# Designing a minibinder against NinB from Variovorax

Target sequence: MRTFTITDPGQYKAVVRALLPSVIDETQDGGKVELSIKRRRDTKTRLQEEKYHAMIGDIARQVSIYDGRMLPAGSWKRLLVNAFKHDTKDDADLLEDWHKFGDNLELIPALNNPGFVAVGEQTRRFSLKLGSAFIEWLYAFGAEKDVRWSTPKAWGDRPQH

Starting binder sequence, 63 residues: MTEEEAREELRRQHRILRKVKSQLERKGEEAQRRNFVRRSIRSMERFARRHGLEELLRELLAQ

A model of the two together, with the target as the first chain:
């Protein structure tokens, strides 16, 4: 499988040109070609996502909302990200990161009622700094709610001796 | 926000700082503990300055 990393839209033309010989070769004898595009994410960003998704799951299993009702992890994620953003919007360390993140939020009209819904993954566009700060914020939230954390993410982060 | 409410909020933030610090120490997550403590103290300092609670913060952090 061939993989190209594009960091600038101007590189698109060069990538398409580099693919053409392979496409010709694969289709001349009755083969088919599949092209896929996905967001390139580094390993640290992926590990952060796994960690805070596990933490959100722990919260969803252990914490009820204001009326005693339990919510699924997806609903909790929306509440927690909104509260995190609100709590840290004036943090000088995070101001630039929030500015960049806010420009990437996409809203589309709701299907069967007035209003808008957010589309896309709000946390997939977190910077490494926002992801770290969100994990720290979740630790504080969970400590106040006496959440027990299930995943020992530190298995790979422990000091080597 | 009243002065008494602000004092209680600062004490709450300090209790959470100590609890999370202990949790991260037990898990051996030294880098995350350091970053959490630094960010939390900075946040508490801003809050204390805004509400005139710098002495209370100094007392709490000395514990």
């Amino acid at each position: 499988m061939r993989t190209f990393t594009i960091t600038d839209p101007g590189q698109y033309k060069a990538v398409v040109r580099a693919l053409l010989p392979s496409v010709i070769d694969e289709t001349q004898d009755g083969g088919k070609v599949e092209l896929s595009i996905k967001r390139r994410r580094d390993t640290k960003t992926r590990l952060q996502e796994e960690k805070y998704h596990a933490m959100i799951g722990d919260i969803a299993r252990q914490v009820s909302i204001y009326d005693g009702r339990m919510l699924p992890a997806g609903s909790w994620k929306r509440l927690l990200v909104n509260a995190f953003k609100h709590d840290t919007k004036d943090d000088a360390d995070l101001l630039e990161d929030w500015h960049k993140f806010g420009d990437n939020l996409e809203l589309i009209p709701a299907l069967n009622n007035p209003g808008f819904v957010a589309v896309g993954e709000q946390t997939r566009r977190f910077s490494l700094k926002l992801g770290s700060a969100f994990i720290e914020w979740l630790y504080a939230f969970g400590a106040e709610k006496d959440v027990r954390w299930s995943t020992p993410k530190a298995w790979g982060d422990r000091p080597q001796h | 926000m009243t002065e008494e409410e602000a004092r209680e909020e600062l004490r709450r933030q300090h209790r959470i700082l100590r609890k999370v610090k202990s949790q991260l120490e037990r898990k051996g997550e030294e880098a995350q503990r350091r970053n959490f403590v630094r960010r939390s103290i900075r946040s508490m300092e801003r809050f204390a300055r805004r509400h005139g609670l710098e002495e209370l913060l100094r007392e709490l952090l000395a514990q």

The site on NinB is mostly helical and rich in acidic side chains. The target's Y139, A140 and A143 form a nonpolar patch, with E144 and D146 on one side and E136, D93 and D91 on the other. The starting binder covers this patch with I16, V20 and L24 from helix 1 and Q32 and F36 from helix 2, while its R12, K19, R39, R42 and R46 pair with the acids.

All structures and binding effects here come from calculation, and only experiments could confirm them. Each design is compared with the parent sequence, the best one up to that point, which at first is the starting binder.

## Around the target's Y139 and E136

Q: What does V20F/Q23F, in the binder's helix 1, do?

A: Predicted affinity is much lower, and the mutations are not kept. In the parent sequence, V20 rests against the target's Y139, while Q23 only grazes A143 and W149. The variant has no reliable bound structure, so its contacts are unknown. The added rings may crowd this face of the helix, but this design cannot separate their effects.

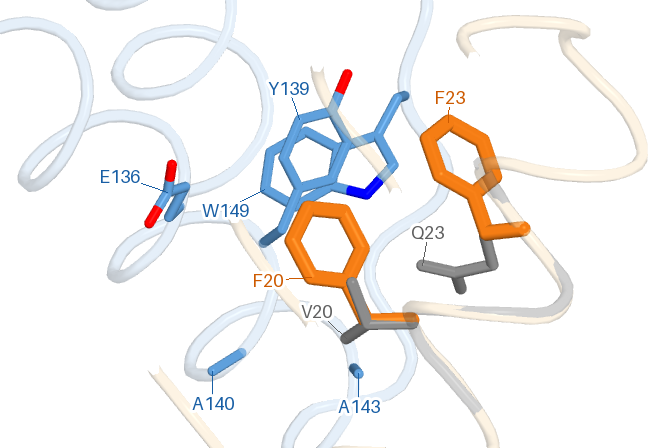
V20F/Q23F overlaid on the parent's pose near the target's Y139, A143 and W149, with old side chains in gray, new ones in orange and target residues in blue. These views use one predicted model apiece and draw its polar contacts as dashes; the discussion ignores those that don't recur across predictions.

Q: How does the binder respond to E29Q/N35Q, in the loop and helix 2?

A: This design has much lower predicted affinity and is dropped. In the parent sequence, E29 lies just within reach of the target's K51, and N35 brushes its E136. Removing a negative charge near a lysine could weaken an attraction, and glutamine at 35 needs more room. Still, such faint contacts hardly explain why the complex can no longer be modelled with confidence.

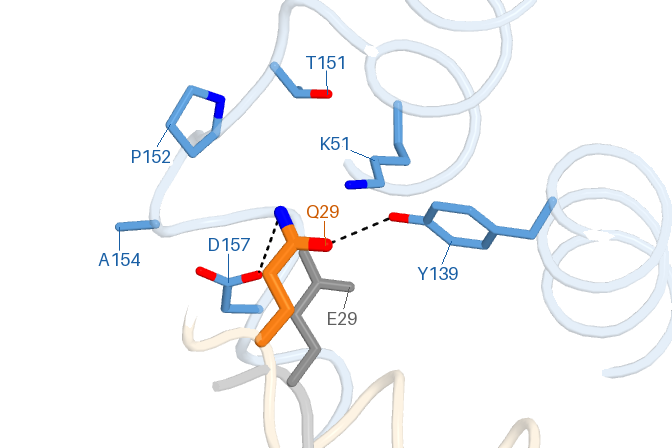
E29Q, with target residues including K51 and Y139.

Q: What about N35Q on its own?

A: Predicted affinity is lower, so N35 stays. Where asparagine scarcely meets the target, the longer glutamine lies against E136 and hydrogen bonds to S132 and E136. Meanwhile, the binder's R39, a helical turn away, loses its salt bridge to D93 and its packing against A133. The new bonds may come at the expense of a more valuable neighbour. The milder decline also suggests that E29Q contributes to the loss in the paired design.

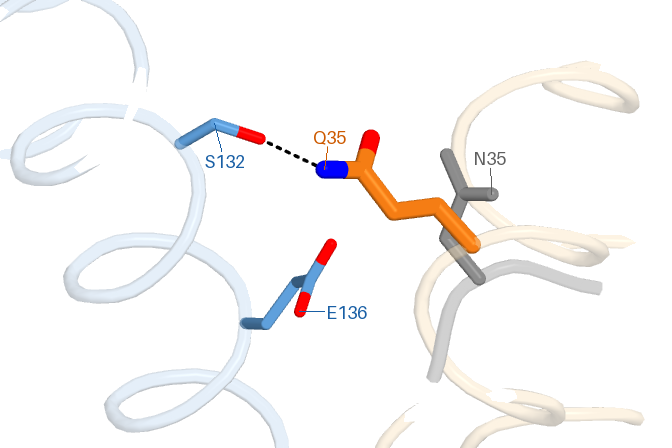
N35Q beside the target's S132 and E136.

Q: What follows from F36H, in helix 2?

A: The result is much lower predicted affinity, and phenylalanine is retained. F36 lies against the target's E136 and A140, whereas the histidine variant yields no dependable pose. Histidine is also a flat ring, but it is smaller and its nitrogens need hydrogen-bond partners. It is probably a poor cover for the methyl group of A140 and the carbon stretch of E136.

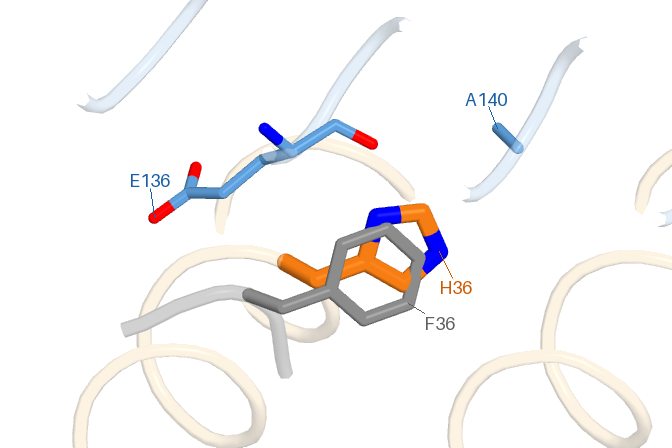
F36H next to the target's E136 and A140.

## The charged edges of the site

Q: How does K19E, in helix 1, fare?

A: Predicted affinity is much lower, and the parent sequence stands. K19 packs against the target's A143, donates a hydrogen bond to that residue's backbone and forms a salt bridge with D146. Glutamate cannot act as that donor, and it would bring negative charge toward D146 and E144. Repulsion is a likely cause, though the variant has no trustworthy bound model in which to check.

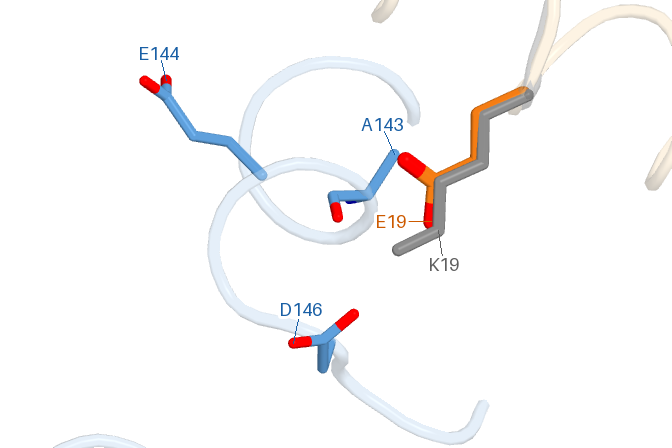
K19E overlaid on the parent's pose, with the target's A143, E144 and D146.

Q: What is the effect of S43K, farther along helix 2?

A: Predicted affinity is higher, and this design becomes the parent sequence. The short serine has no lasting contact with NinB, but lysine reaches the target's D87 and forms a salt bridge. The gain plausibly comes from engaging another acid with a long, flexible side chain, extending the positive strip formed by the binder's R39, R42 and R46.

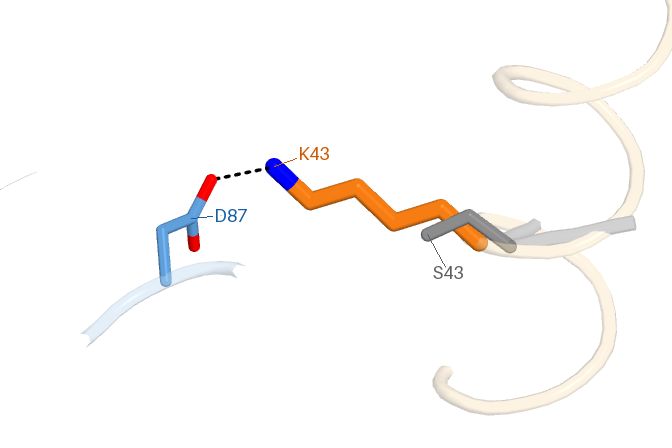
S43K and the target's D87.

Q: With K43 in place, what does the loop mutation E29A do?

A: It gives lower predicted affinity and is set aside. In the current parent sequence, E29 forms a salt bridge with the target's K51, and alanine makes no stable contact in its place. Losing that pair probably accounts for the decline. Although the site is largely acidic, this corner offers a positive charge that suits an acid on the binder.

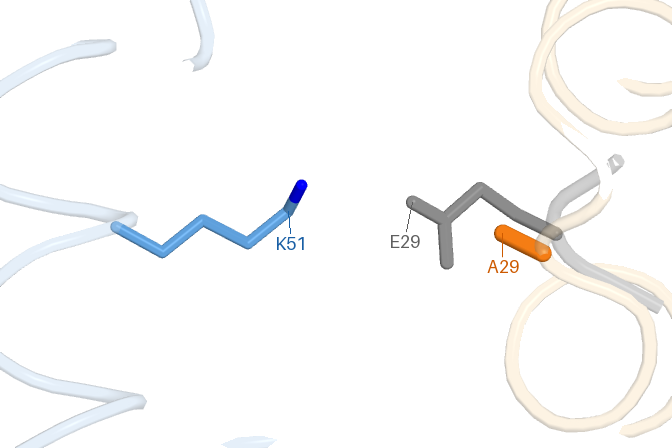
E29A near the target's K51.

Q: How does Q32R, early in helix 2, compare?

A: Predicted affinity is much higher, and R32 joins K43 in the parent sequence. Glutamine hydrogen bonds to the target's K51 and lies against Y139. Arginine gives up the hydrogen bond but packs against both I135 and Y139. Elsewhere, the binder's R39 gains a salt bridge to D91, while R42 loses its link to D93. R32 forms no salt bridge itself, so the benefit may come from its long chain and flat tip covering more nonpolar surface, perhaps helped by general attraction to an acidic site.

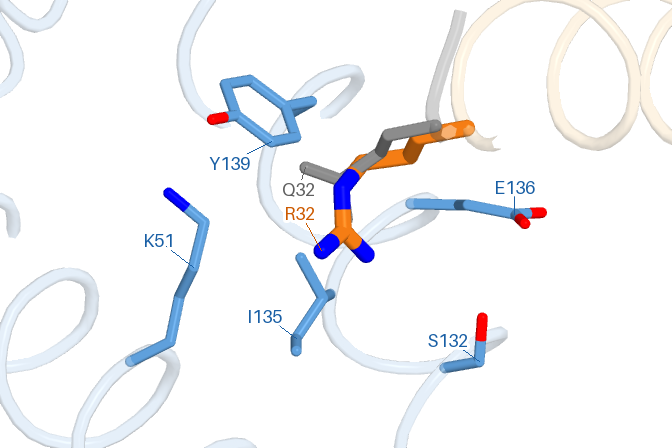
Q32R among the target's K51, S132, I135, E136 and Y139.

Q: What happens with H51N, in the binder's helix 2?

A: Predicted affinity is essentially unchanged, and the parent sequence keeps H51. Neither histidine nor asparagine makes a persistent contact with the target, which fits a position outside the interface. The salt bridge from the binder's R39 to the target's D91 disappears at no evident cost, suggesting that this particular pairing matters little.

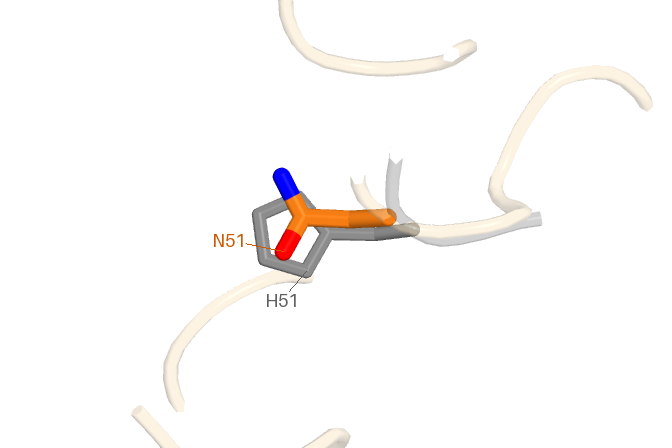
H51N, with no target residue near enough to appear.

## The nonpolar patch and the acids beside it

Q: What does V20F do as a single mutation?

A: Predicted affinity is much lower, so valine remains. V20 sits against the target's Y139, and with phenylalanine there the binder cannot be placed with confidence. The ring is probably too large for the space between the helices. In this parent sequence, V20F needs no help from Q23F to cause a large loss, while the effect of Q23F alone remains unknown.

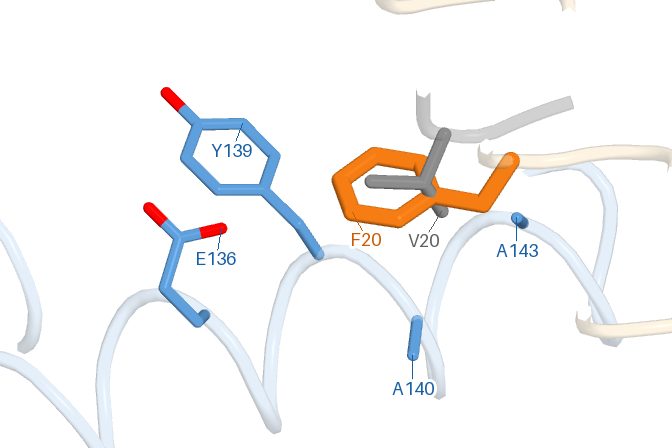
V20F with the target's E136, Y139, A140 and A143.

Q: Where does R39E/K43I, in helix 2, lead?

A: It leads to much lower predicted affinity, and neither mutation is adopted. In the parent sequence, R39 forms salt bridges with the target's D91, D93 and E136, and K43 pairs with D87. No credible complex emerges for the variant. Glutamate would face a cluster of like charges, and isoleucine cannot make an ion pair, so both changes may hurt, in unknown proportions.

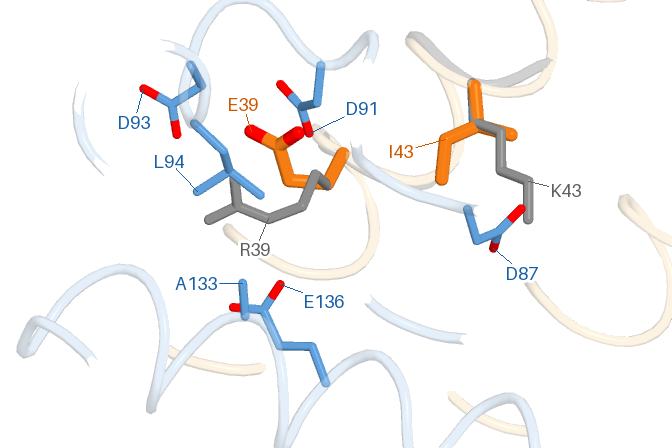
R39E/K43I overlaid on the parent's pose, with target residues including D87, D91, D93 and E136.

Q: And R32E/F36R, on the same helix?

A: For this pair, predicted affinity is much lower, and the design is discarded. The parent's R32 covers the target's I135 and Y139, and its F36 covers E136 and A140. The variant's bound structure is too uncertain to read. A shorter, acidic residue at 32 could lose packing and repel E136, while arginine at 36 would put a charge over A140. The latter fits the result for F36H, though neither mutation is isolated here.

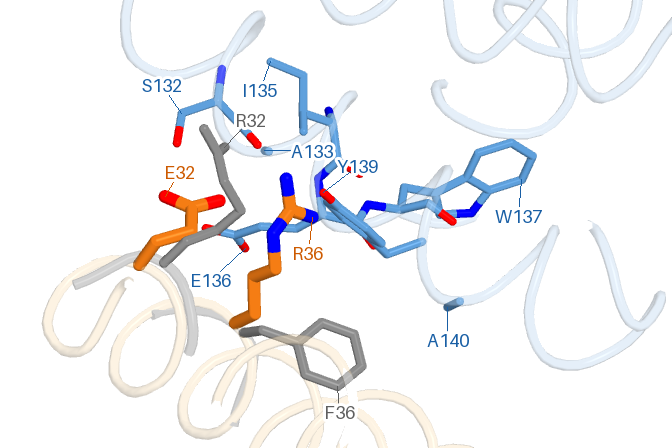
R32E/F36R overlaid on the parent's pose, with target residues including I135, E136, Y139 and A140.

Q: What comes of V20L, in helix 1?

A: Predicted affinity is much lower, and V20 is kept. Leucine is nonpolar like valine and only one carbon larger, yet the snug contact with the target's Y139 gives way to a complex with no reliable pose. Together with V20F, this suggests that size and branching matter here as well as hydrophobicity.

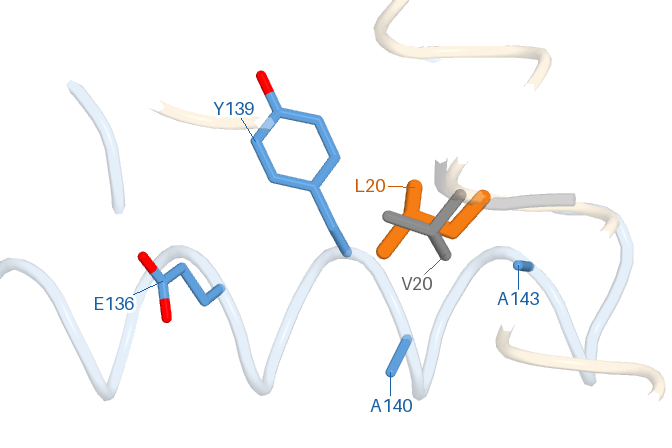
V20L beside the target's E136, Y139, A140 and A143.

Q: How does L24H, a turn farther along, affect the binder?

A: Much lower predicted affinity results, and the parent sequence is unchanged. L24 packs against the target's Y139, whereas histidine has no steady partner, and the interface rearranges. The binder's V20 moves from Y139 to A140, R32 leaves Y139, and R39 loses its salt bridge with E136. The binder's R26 now pairs with E136 and lies against Y139, apparently without making up the loss. Leucine seems to help hold the helices in position around the tyrosine.

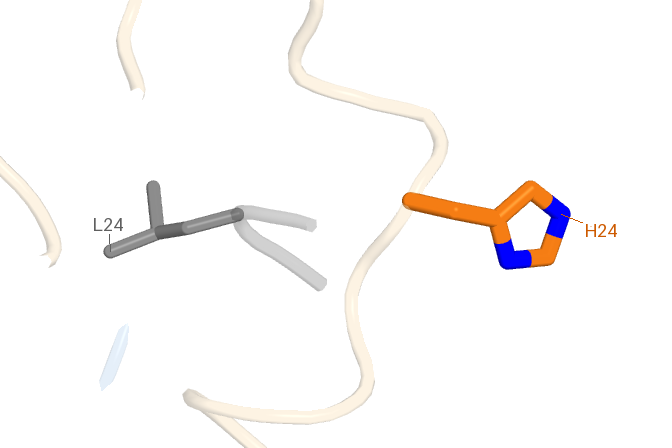
L24H with the parent binder overlaid on the new pose, and no target residue near enough to appear.

## Around the target's E144 and A140

Q: What is the outcome of R12H, in helix 1?

A: Predicted affinity stays about the same, and R12 is retained. Arginine both packs against the target's E144 and forms a salt bridge with it, while histidine keeps only the packing. The binder's I16 gains contact with A143, and R39 lets go of D91. The ion pair with E144 appears dispensable, perhaps because water competes for it or because the added packing compensates.

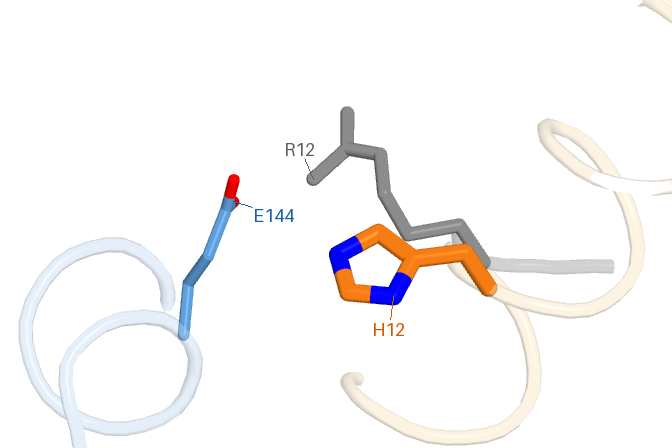
R12H next to the target's E144.

Q: What does N35S/S40W, in helix 2, do?

A: Predicted affinity is higher, and both mutations enter the parent sequence. N35 only skims the target's E136, whereas S35 hydrogen bonds to it. S40 has no consistent contact, whereas W40 packs against A140. Unlike Q35, the small serine engages E136 with R39's contacts intact, and tryptophan probably extends the nonpolar cover beside F36. Either or both could supply the gain.

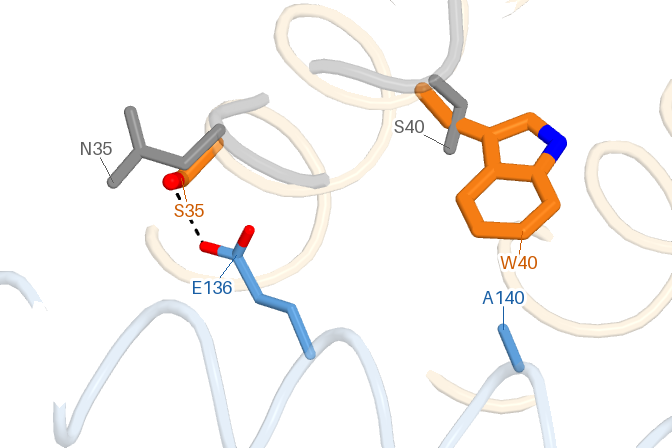
N35S/S40W with the target's E136 and A140.

## The resulting binder

The best design overall carries Q32R/N35S/S40W/S43K. Its predicted affinity is much higher than that of the starting binder, and its interface is modelled with confidence.

Final sequence: MTEEEAREELRRQHRILRKVKSQLERKGEEARRRSFVRRWIRKMERFARRHGLEELLRELLAQ

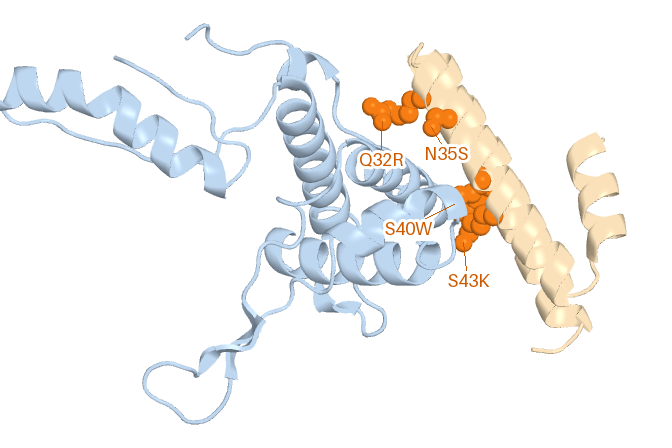
The whole final complex, with the target in pale blue, the binder in pale orange and side chains that differ from the start as orange spheres.

## What this target wants from a binder

The predictions favor close-fitting nonpolar cover for the target's Y139 and A140: a compact valine at binder position 20, leucine at 24 and phenylalanine at 36, accompanied by I16, which is never varied. Arginine at 32 extends the packing to I135. Serine at 35 and tryptophan at 40 are favored as a pair.

Around this centre, the predictions favor long, positive side chains facing the target's acids, with K19 toward D146, R39 among D91, D93 and E136, and K43 toward D87. Binder position 29 prefers glutamate, near the target's K51. Positions 12 and 51 tolerate the substitutions tried.

The changes to avoid are larger side chains at 20, histidine at 24 or 36, glutamine at 35, loss of the acid at 29 and a negative charge at 19. Acids at 32 and 39 also look unfavorable, though each is tried only alongside another mutation. A new contact seems most useful when it leaves the packing around Y139 and the position of R39 largely undisturbed.